Changing a nanobody against glycine cleavage system H protein

The target is the lipoyl-binding domain of glycine cleavage system H protein from Prochlorococcus marinus: LLKIGVSEFAIDQLGDIVFVELVEKGTNLQKGETFGTIESVKAVEEVYLPFAGEVLSVNESVIDNPEILQNDPIGNGWLLIIK

The starting nanobody, numbered sequentially like the target: QVQLVESGGGSVQAGGSLRLSCAASGSTFGIYRMGWFRQAPGKEREGVAALRVGSDYTYYANSVKGRFTVSLDNAKNTVYLQMNSLKPEDTALYYCAARARFPGPSGGLIFEQYWGQGTQVTVSA

Backbone model:
Amino acid sequence: LLKIGVSEFAIDQLGDIVFVELVEKGTNLQKGETFGTIESVKAVEEVYLPFAGEVLSVNESVIDNPEILQNDPIGNGWLLIIK
Amino acid sequence: QVQLVESGGGSVQAGGSLRLSCAASGSTFGIYRMGWFRQAPGKEREGVAALRVGSDYTYYANSVKGRFTVSLDNAKNTVYLQMNSLKPEDTALYYCAARARFPGPSGGLIFEQYWGQGTQVTVSA
Repeated sequence: LLKIGVSEFAIDQLGDIVFVELVEKGTNLQKGETFGTIESVKAVEEVYLPFAGEVLSVNESVIDNPEILQNDPIGNGWLLIIK
Repeated sequence: QVQLVESGGGSVQAGGSLRLSCAASGSTFGIYRMGWFRQAPGKEREGVAALRVGSDYTYYANSVKGRFTVSLDNAKNTVYLQMNSLKPEDTALYYCAARARFPGPSGGLIFEQYWGQGTQVTVSA
């Protein structure tokens, strides 16, 4: 299983994170498909999957409280778990 | 596919209040965020307040926390911005904005942003 997230550098470039929107559990993604957006005070960035996979889990905590992504992008700020 | 129409702007003295309204019409399917942005002359547009449709999550810019309140009337498809304790620095063109997500061709998502025309708020000292 793979845990998908964004780097600390990418988060630093965005500034304050205000909205996160992601695909649903059970979605099958192909290489390069957009699986969500991260909206900050500065910009909206689409995030994509660099390989194909099935979405087994979506981090609802980040959707409900985007500050988690801002404060802990590597740990609790994960976005998807895929196979 | 959605049209956003703002109303409620105007002129007010510092310390006063205004309530902005934004009525959404057309197809609202897929809209997950509604909110307000503002732009003063010569400045970059900035997010003011927003809410996630279907949840209790709200966002406020630090400059407006405690003074502004965003809310949604689902029955009317209308988002409101209650602005209290207004200051001259709140003077700006205020835009309603909505973001939507749709299924893409093979499983991913397509995202769209919709904007209103804006309503002017002017706060005099």

Every structure and every effect on binding described here comes from computation, not from experiment.

Would changing Ser106 to Lys, in the binder's CDR3, hurt how it sticks to the target? No, the prediction is for no real effect. The serine hydrogen-bonds to the target's Glu33, while the lysine lies against Gln30 and Glu33 without forming a salt bridge. One modest contact seems to replace another. The starting design remains the template, the running best on which each trial is built.

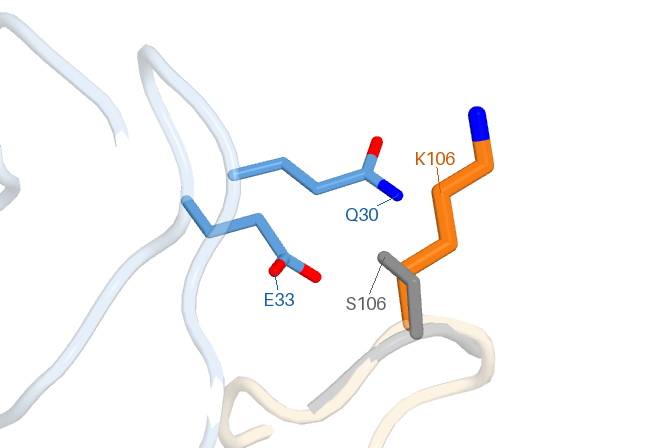
Ser106 to Lys beside the target's Gln30 and Glu33, with the old side chain gray, the new one orange and target residues blue. Only one of the repeated predictions is pictured each time, with dashes for its possible hydrogen bonds; the text follows the consensus of the predictions, so the two can differ.

Would Ser106 to Gly be a gain or a loss for binding? A predicted gain. The hydrogen bond to the target's Glu33 goes, but the binder's backbone now bonds to the backbone of the target's Gln30, and the binder's Phe111 picks up contact with the target's Glu46. Glycine allows backbone shapes that other residues resist, which may let the loop settle more closely. Gly106 joins the template.

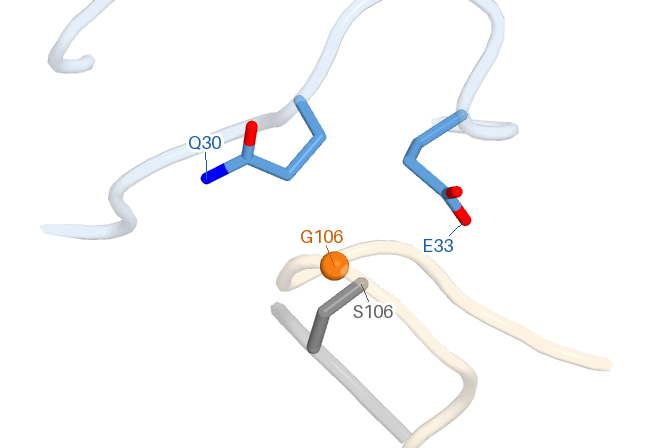
Ser106 to Gly, with the target's Gln30 and Glu33.

What is the predicted effect of Leu109 to Glu, also in CDR3? Strongly negative. The leucine rests against the target's Val23 while its backbone hydrogen-bonds to that of the target's Thr34. With glutamate, the binder has no reliable modelled position on the target. A negative charge is probably a poor substitute for a greasy side chain beside a valine, especially on so acidic a target.

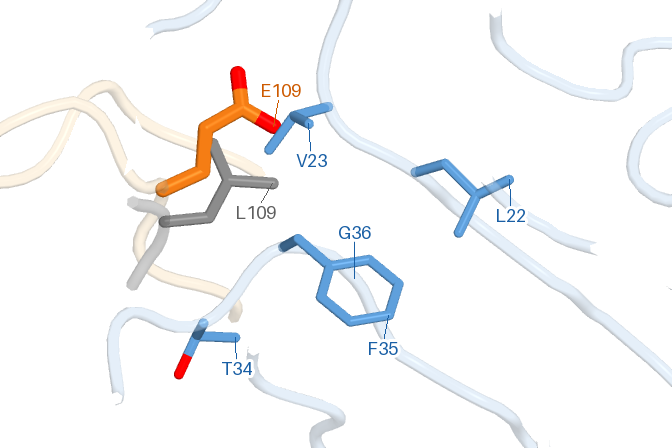
Leu109 to Glu, with the target's Leu22, Val23, Thr34, Phe35 and Gly36.

After Phe111 to Ser in CDR3, does the binder hold the target more or less avidly? Less avidly, the prediction says. The ring spreads across the target's Glu21, Thr34, Gly36, Thr37 and Glu46, whereas serine only grazes Thr37. The binder also loses the hydrogen bonds from Arg101 and Gly106 to the target's backbone at Leu22 and Gln30, so the ring may steady the rest of the loop.

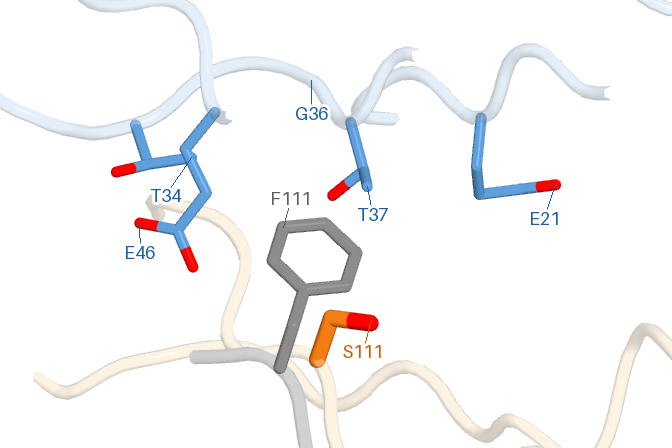
Phe111 to Ser, with the target's Glu21, Thr34, Gly36, Thr37 and Glu46.

Is binding enhanced by Ala50 to Asp, in CDR2? Yes, it is predicted to be. The alanine sits against the target's Phe19, which the aspartate only brushes. The new contacts appear in CDR1, where the binder's Tyr32 now meets the target's Phe19 and Glu39 and hydrogen-bonds to the latter. The benefit therefore looks indirect, perhaps a repositioning of neighbouring side chains. Asp50 is carried forward.

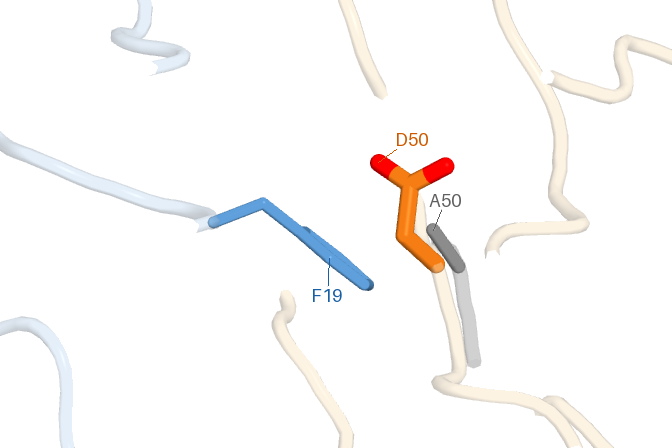
Ala50 to Asp, with the target's Phe19.

Would Tyr57 to Met, in CDR2, hurt the binder's hold? Yes, it is predicted to hurt badly. The tyrosine lies against the target's Phe19 and Pro66 and hydrogen-bonds to the backbone of Val18. Methionine keeps the nonpolar contacts and reaches the target's Asp64, but that bond is gone. The binder's Tyr59 gains contact with the target's Val41, while its Tyr32 leaves Phe19 and its Arg101 loses the bond to Leu22.

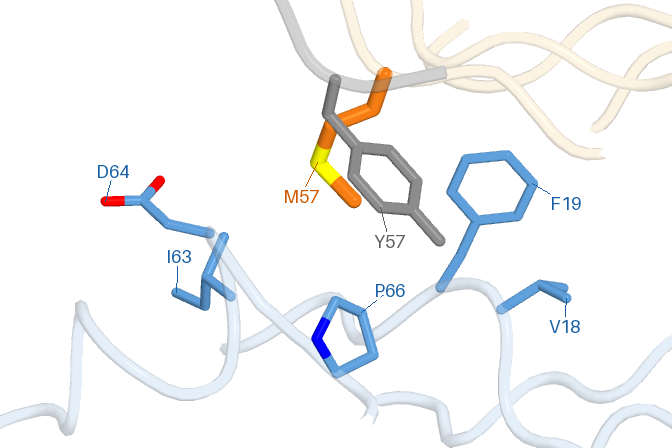
Tyr57 to Met, with the target's Val18, Phe19, Ile63, Asp64 and Pro66.

Would Tyr57 to Leu be a gain or a loss? A large predicted loss. Leucine also touches the target's Phe19 and Pro66 without bonding to Val18. The shifts seen with methionine recur at the binder's Tyr32, Tyr59 and Arg101, and its Arg99 loses close contact with the target's Glu39. Together these variants suggest that hydrophobic bulk is not enough here, though they cannot separate the value of tyrosine's ring from that of its hydroxyl.

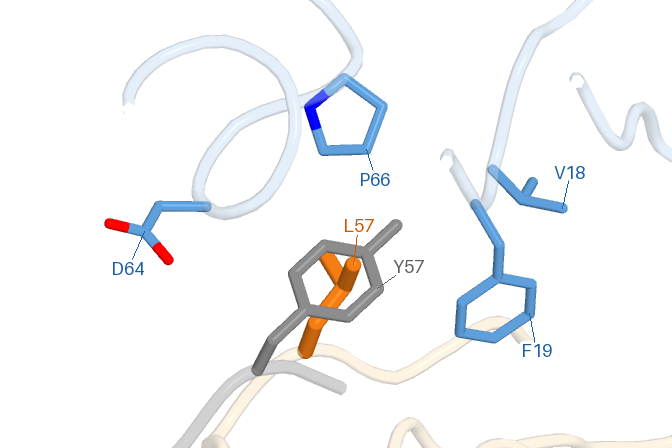
Tyr57 to Leu, with the target's Val18, Phe19, Asp64 and Pro66.

What is the computed effect of Asp50 to Glu? Sharply negative. The longer side chain makes fuller contact with the target's Phe19, but brings its charge close to the target's Glu39. That glutamate loses its hydrogen bond and contact with the binder's Tyr32, along with its close fit against the binder's Arg99. Repulsion is the likely cause: an acid seems acceptable here only while it is short enough to stay clear of Glu39.

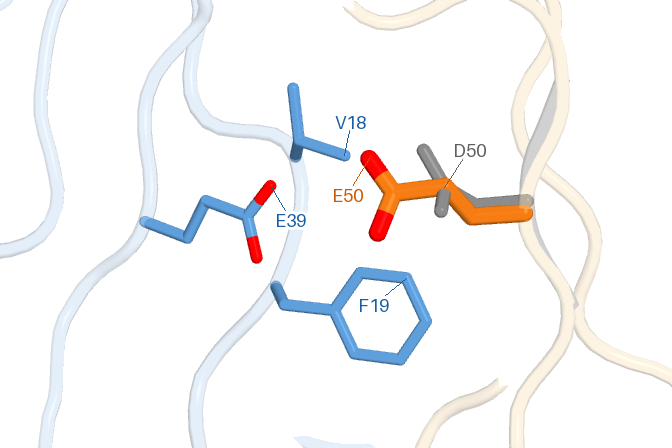
Asp50 to Glu, with the target's Val18, Phe19 and Glu39.

After Arg99 to Val in CDR3, does the binder bind more or less avidly? Far less avidly, by prediction. The arginine lies along the target's Glu39 and Val44 and forms a salt bridge with Glu39. The valine variant yields no dependable model of the complex, plausibly because valine has neither the reach nor the charge for that role.

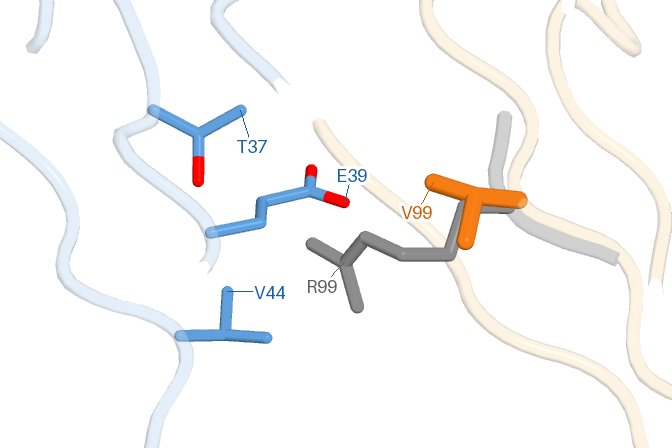
Arg99 to Val, laid onto the earlier design's pose, with the target's Thr37, Glu39 and Val44.

Is binding enhanced by Leu51 to Tyr, in CDR2? No, it is predicted to be greatly diminished. The leucine has only a glancing contact with the target's Phe19, yet with tyrosine the binder's placement becomes uncertain. So slight a contact does not explain the result. This position usually faces into a nanobody's core, so a larger ring might distort the loop that carries the binder's Arg52 and Tyr57.

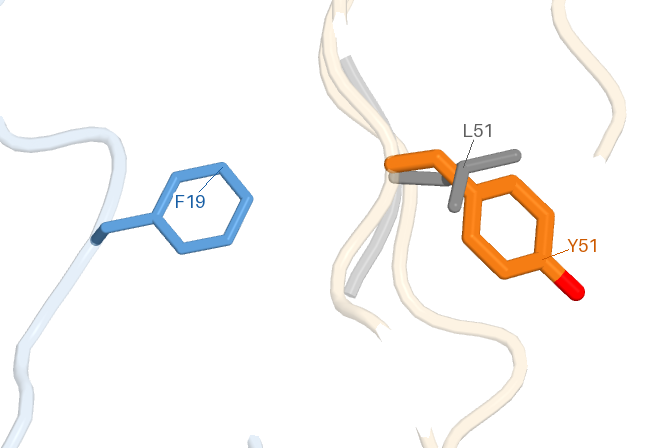
Leu51 to Tyr, with the target's Phe19.

Would Arg33 to His, in CDR1, hurt how the binder sticks? Yes, severely, according to the prediction. The arginine both leans on the target's Phe19 and forms a salt bridge with its Glu39. With histidine, no convincing bound arrangement emerges. Being shorter and mostly uncharged at neutral pH, histidine probably cannot serve the aromatic ring and the acid together.

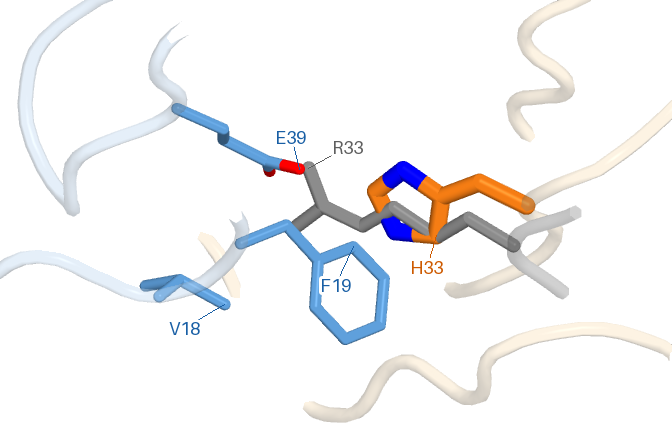
Arg33 to His, with the target's Val18, Phe19 and Glu39.

Would Leu109 to Thr be a gain or a loss? A heavy predicted loss. As with glutamate, the complex cannot be modelled with confidence. Threonine is uncharged, so charge alone cannot account for both results. Both replacements are more polar than leucine, which suggests that its hydrophobic fit against the target's Val23 matters, perhaps also by holding the backbone in place to bond with the target's Thr34.

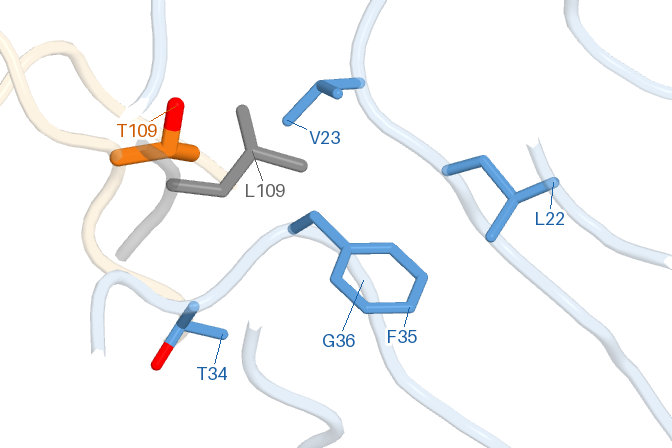
Leu109 to Thr, with the target's Leu22, Val23, Thr34, Phe35 and Gly36.

What is the predicted effect of Arg99 to Tyr? Very negative. Tyrosine offers size and a hydrogen-bonding group where arginine meets the target's Glu39 and Val44, but the binder again finds no trustworthy position. Since a small and a large neutral residue fare alike, the site appears to need arginine's positive charge, its long flexible shape, or both.

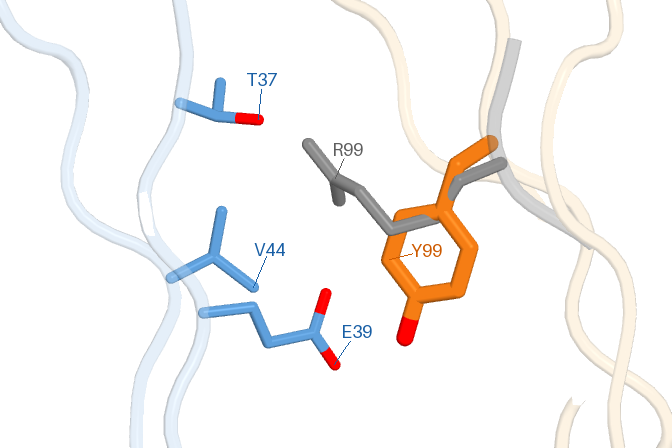
Arg99 to Tyr, with the target's Thr37, Glu39 and Val44.

After Ile110 to Arg in CDR3, does the binder bind more or less avidly? More avidly, the prediction indicates. Neither side chain makes lasting contact with the target, and the only new contact is between the binder's Pro105 and the target's Glu33. The contacts offer little explanation. Added positive charge may suit the acidic target from a distance, or the loop may sit a little differently. Arg110 enters the template.

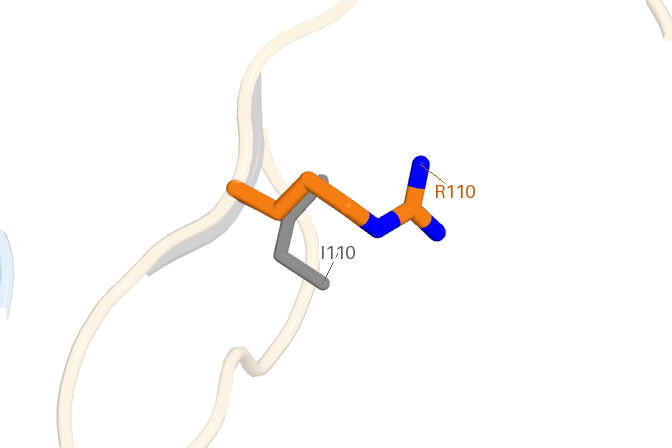
Ile110 to Arg, with no target residue close enough to be drawn.

Is binding enhanced by Phe111 to Tyr? No, the computed binding is much diminished. The ring still covers the target's Gly36, Thr37 and Glu46, adds Thr34, and now hydrogen-bonds to Glu21. The binder also gains hydrogen bonds from Arg52 to the target's Ile63 backbone and from the backbones of Gly107 and Gly108 to the target's Glu33.

Against that, the binder's Arg99 and Pro105 lose close contact with the target's Glu39 and Glu33 respectively, and its Arg101 no longer bonds to the target's Leu22. Making room for the hydroxyl may displace the loop, although these exchanges do not clearly explain so large a drop. New hydrogen bonds do not guarantee a better design.

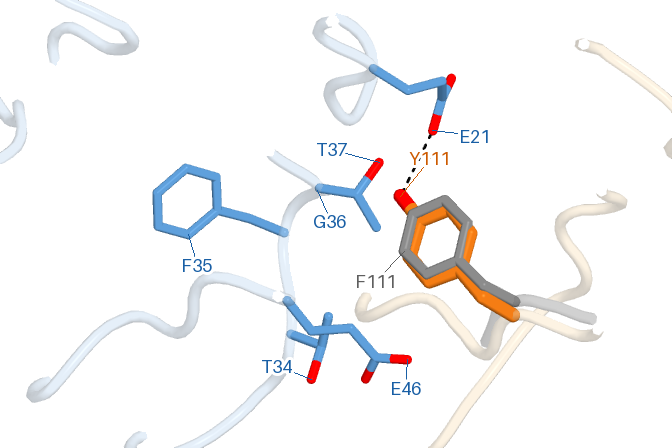
Phe111 to Tyr, with the target's Glu21, Thr34, Phe35, Gly36, Thr37 and Glu46.

Would Phe111 to Ile hurt the binder's hold? Yes, it is predicted to hurt a great deal. Isoleucine only skims the target's Thr37, giving up the ring's broad footprint. The binder's Leu109 gains contact with the target's Glu21, Phe35 and Gly36, but its Tyr32 lets go of the target's Glu39 and its Asp50 loses contact with the target's Phe19. Taken with serine and tyrosine, this suggests the patch prefers a flat ring with no polar tip.

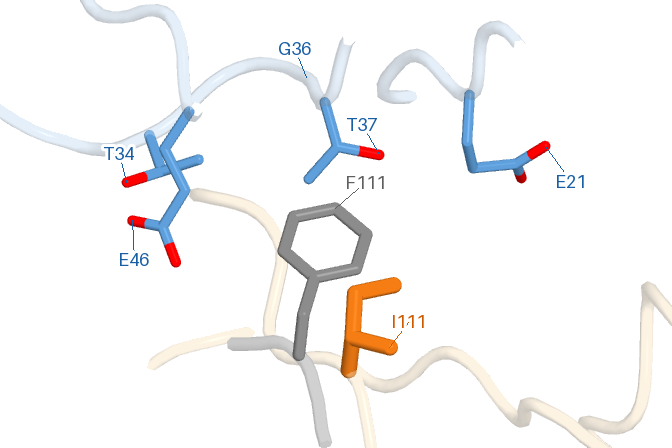
Phe111 to Ile, with the target's Glu21, Thr34, Gly36, Thr37 and Glu46.

Would Gly108 to Ser, in CDR3, be a gain or a loss? A large predicted loss. The glycine makes only light contact with the target's Leu29, Glu33 and Thr34, and the serine variant has no well-defined place on the target. The contacts leave the cause open. There may be no room for a side chain, or the loop may need a bend that only glycine makes easily.

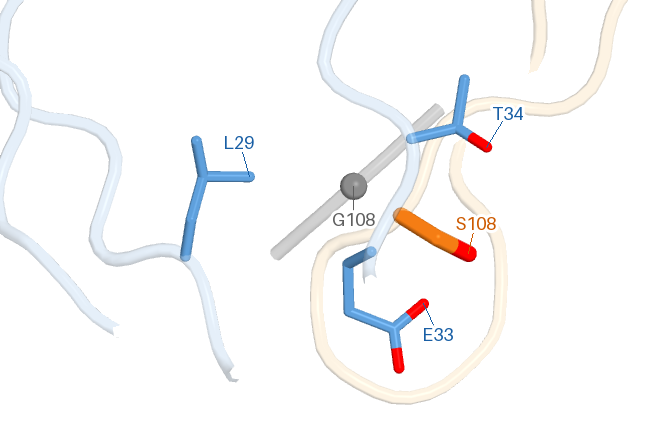
Gly108 to Ser, laid onto the earlier design's pose, with the target's Leu29, Glu33 and Thr34.

The best design overall carries Ala50 to Asp, Ser106 to Gly and Ile110 to Arg. It is predicted to bind far better than the starting nanobody, and its interface is modelled with confidence.

Its sequence is: QVQLVESGGGSVQAGGSLRLSCAASGSTFGIYRMGWFRQAPGKEREGVADLRVGSDYTYYANSVKGRFTVSLDNAKNTVYLQMNSLKPEDTALYYCAARARFPGPGGGLRFEQYWGQGTQVTVSA

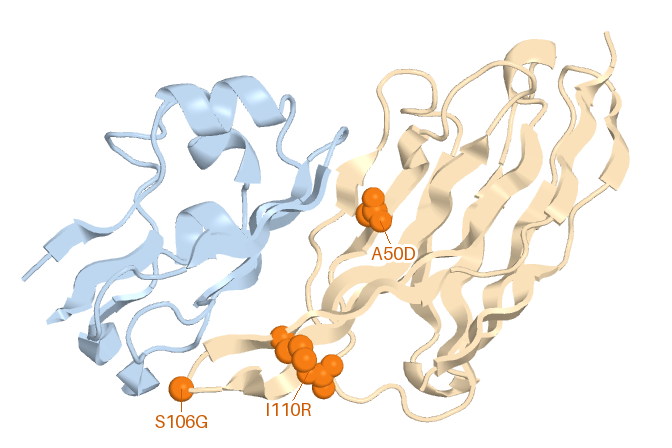
The whole final complex, with the target pale blue, the binder pale orange and side chains that differ from the start as orange spheres.

What does this target want from a binder? The predictions favor arginines facing its exposed acids: the binder's Arg33 and Arg99 pair with the target's Glu39, and its Arg52 and Arg101, left unchanged throughout, pair with Glu21. Around the target's Phe19 they favor a close ring of side chains, including the binder's Tyr32, which also bonds to Glu39, and Tyr57, which bonds to the target's Val18 backbone. A short aspartate suits binder position 50, apparently through its effect on neighbours.

In CDR3, the predictions favor hydrophobic leucine at 109 against the target's Val23, phenylalanine at 111 over the target's Gly36 and Thr37, glycines at 106 and 108, and arginine over isoleucine at 110, away from direct contact. They argue against bringing an acid close to the target's Glu39, replacing the binder's Arg33 or Arg99 with neutral residues, putting a bulky ring at 51, making 109 polar, trading the rings at 57 or 111 for nonaromatic side chains, or adding a hydroxyl to Phe111.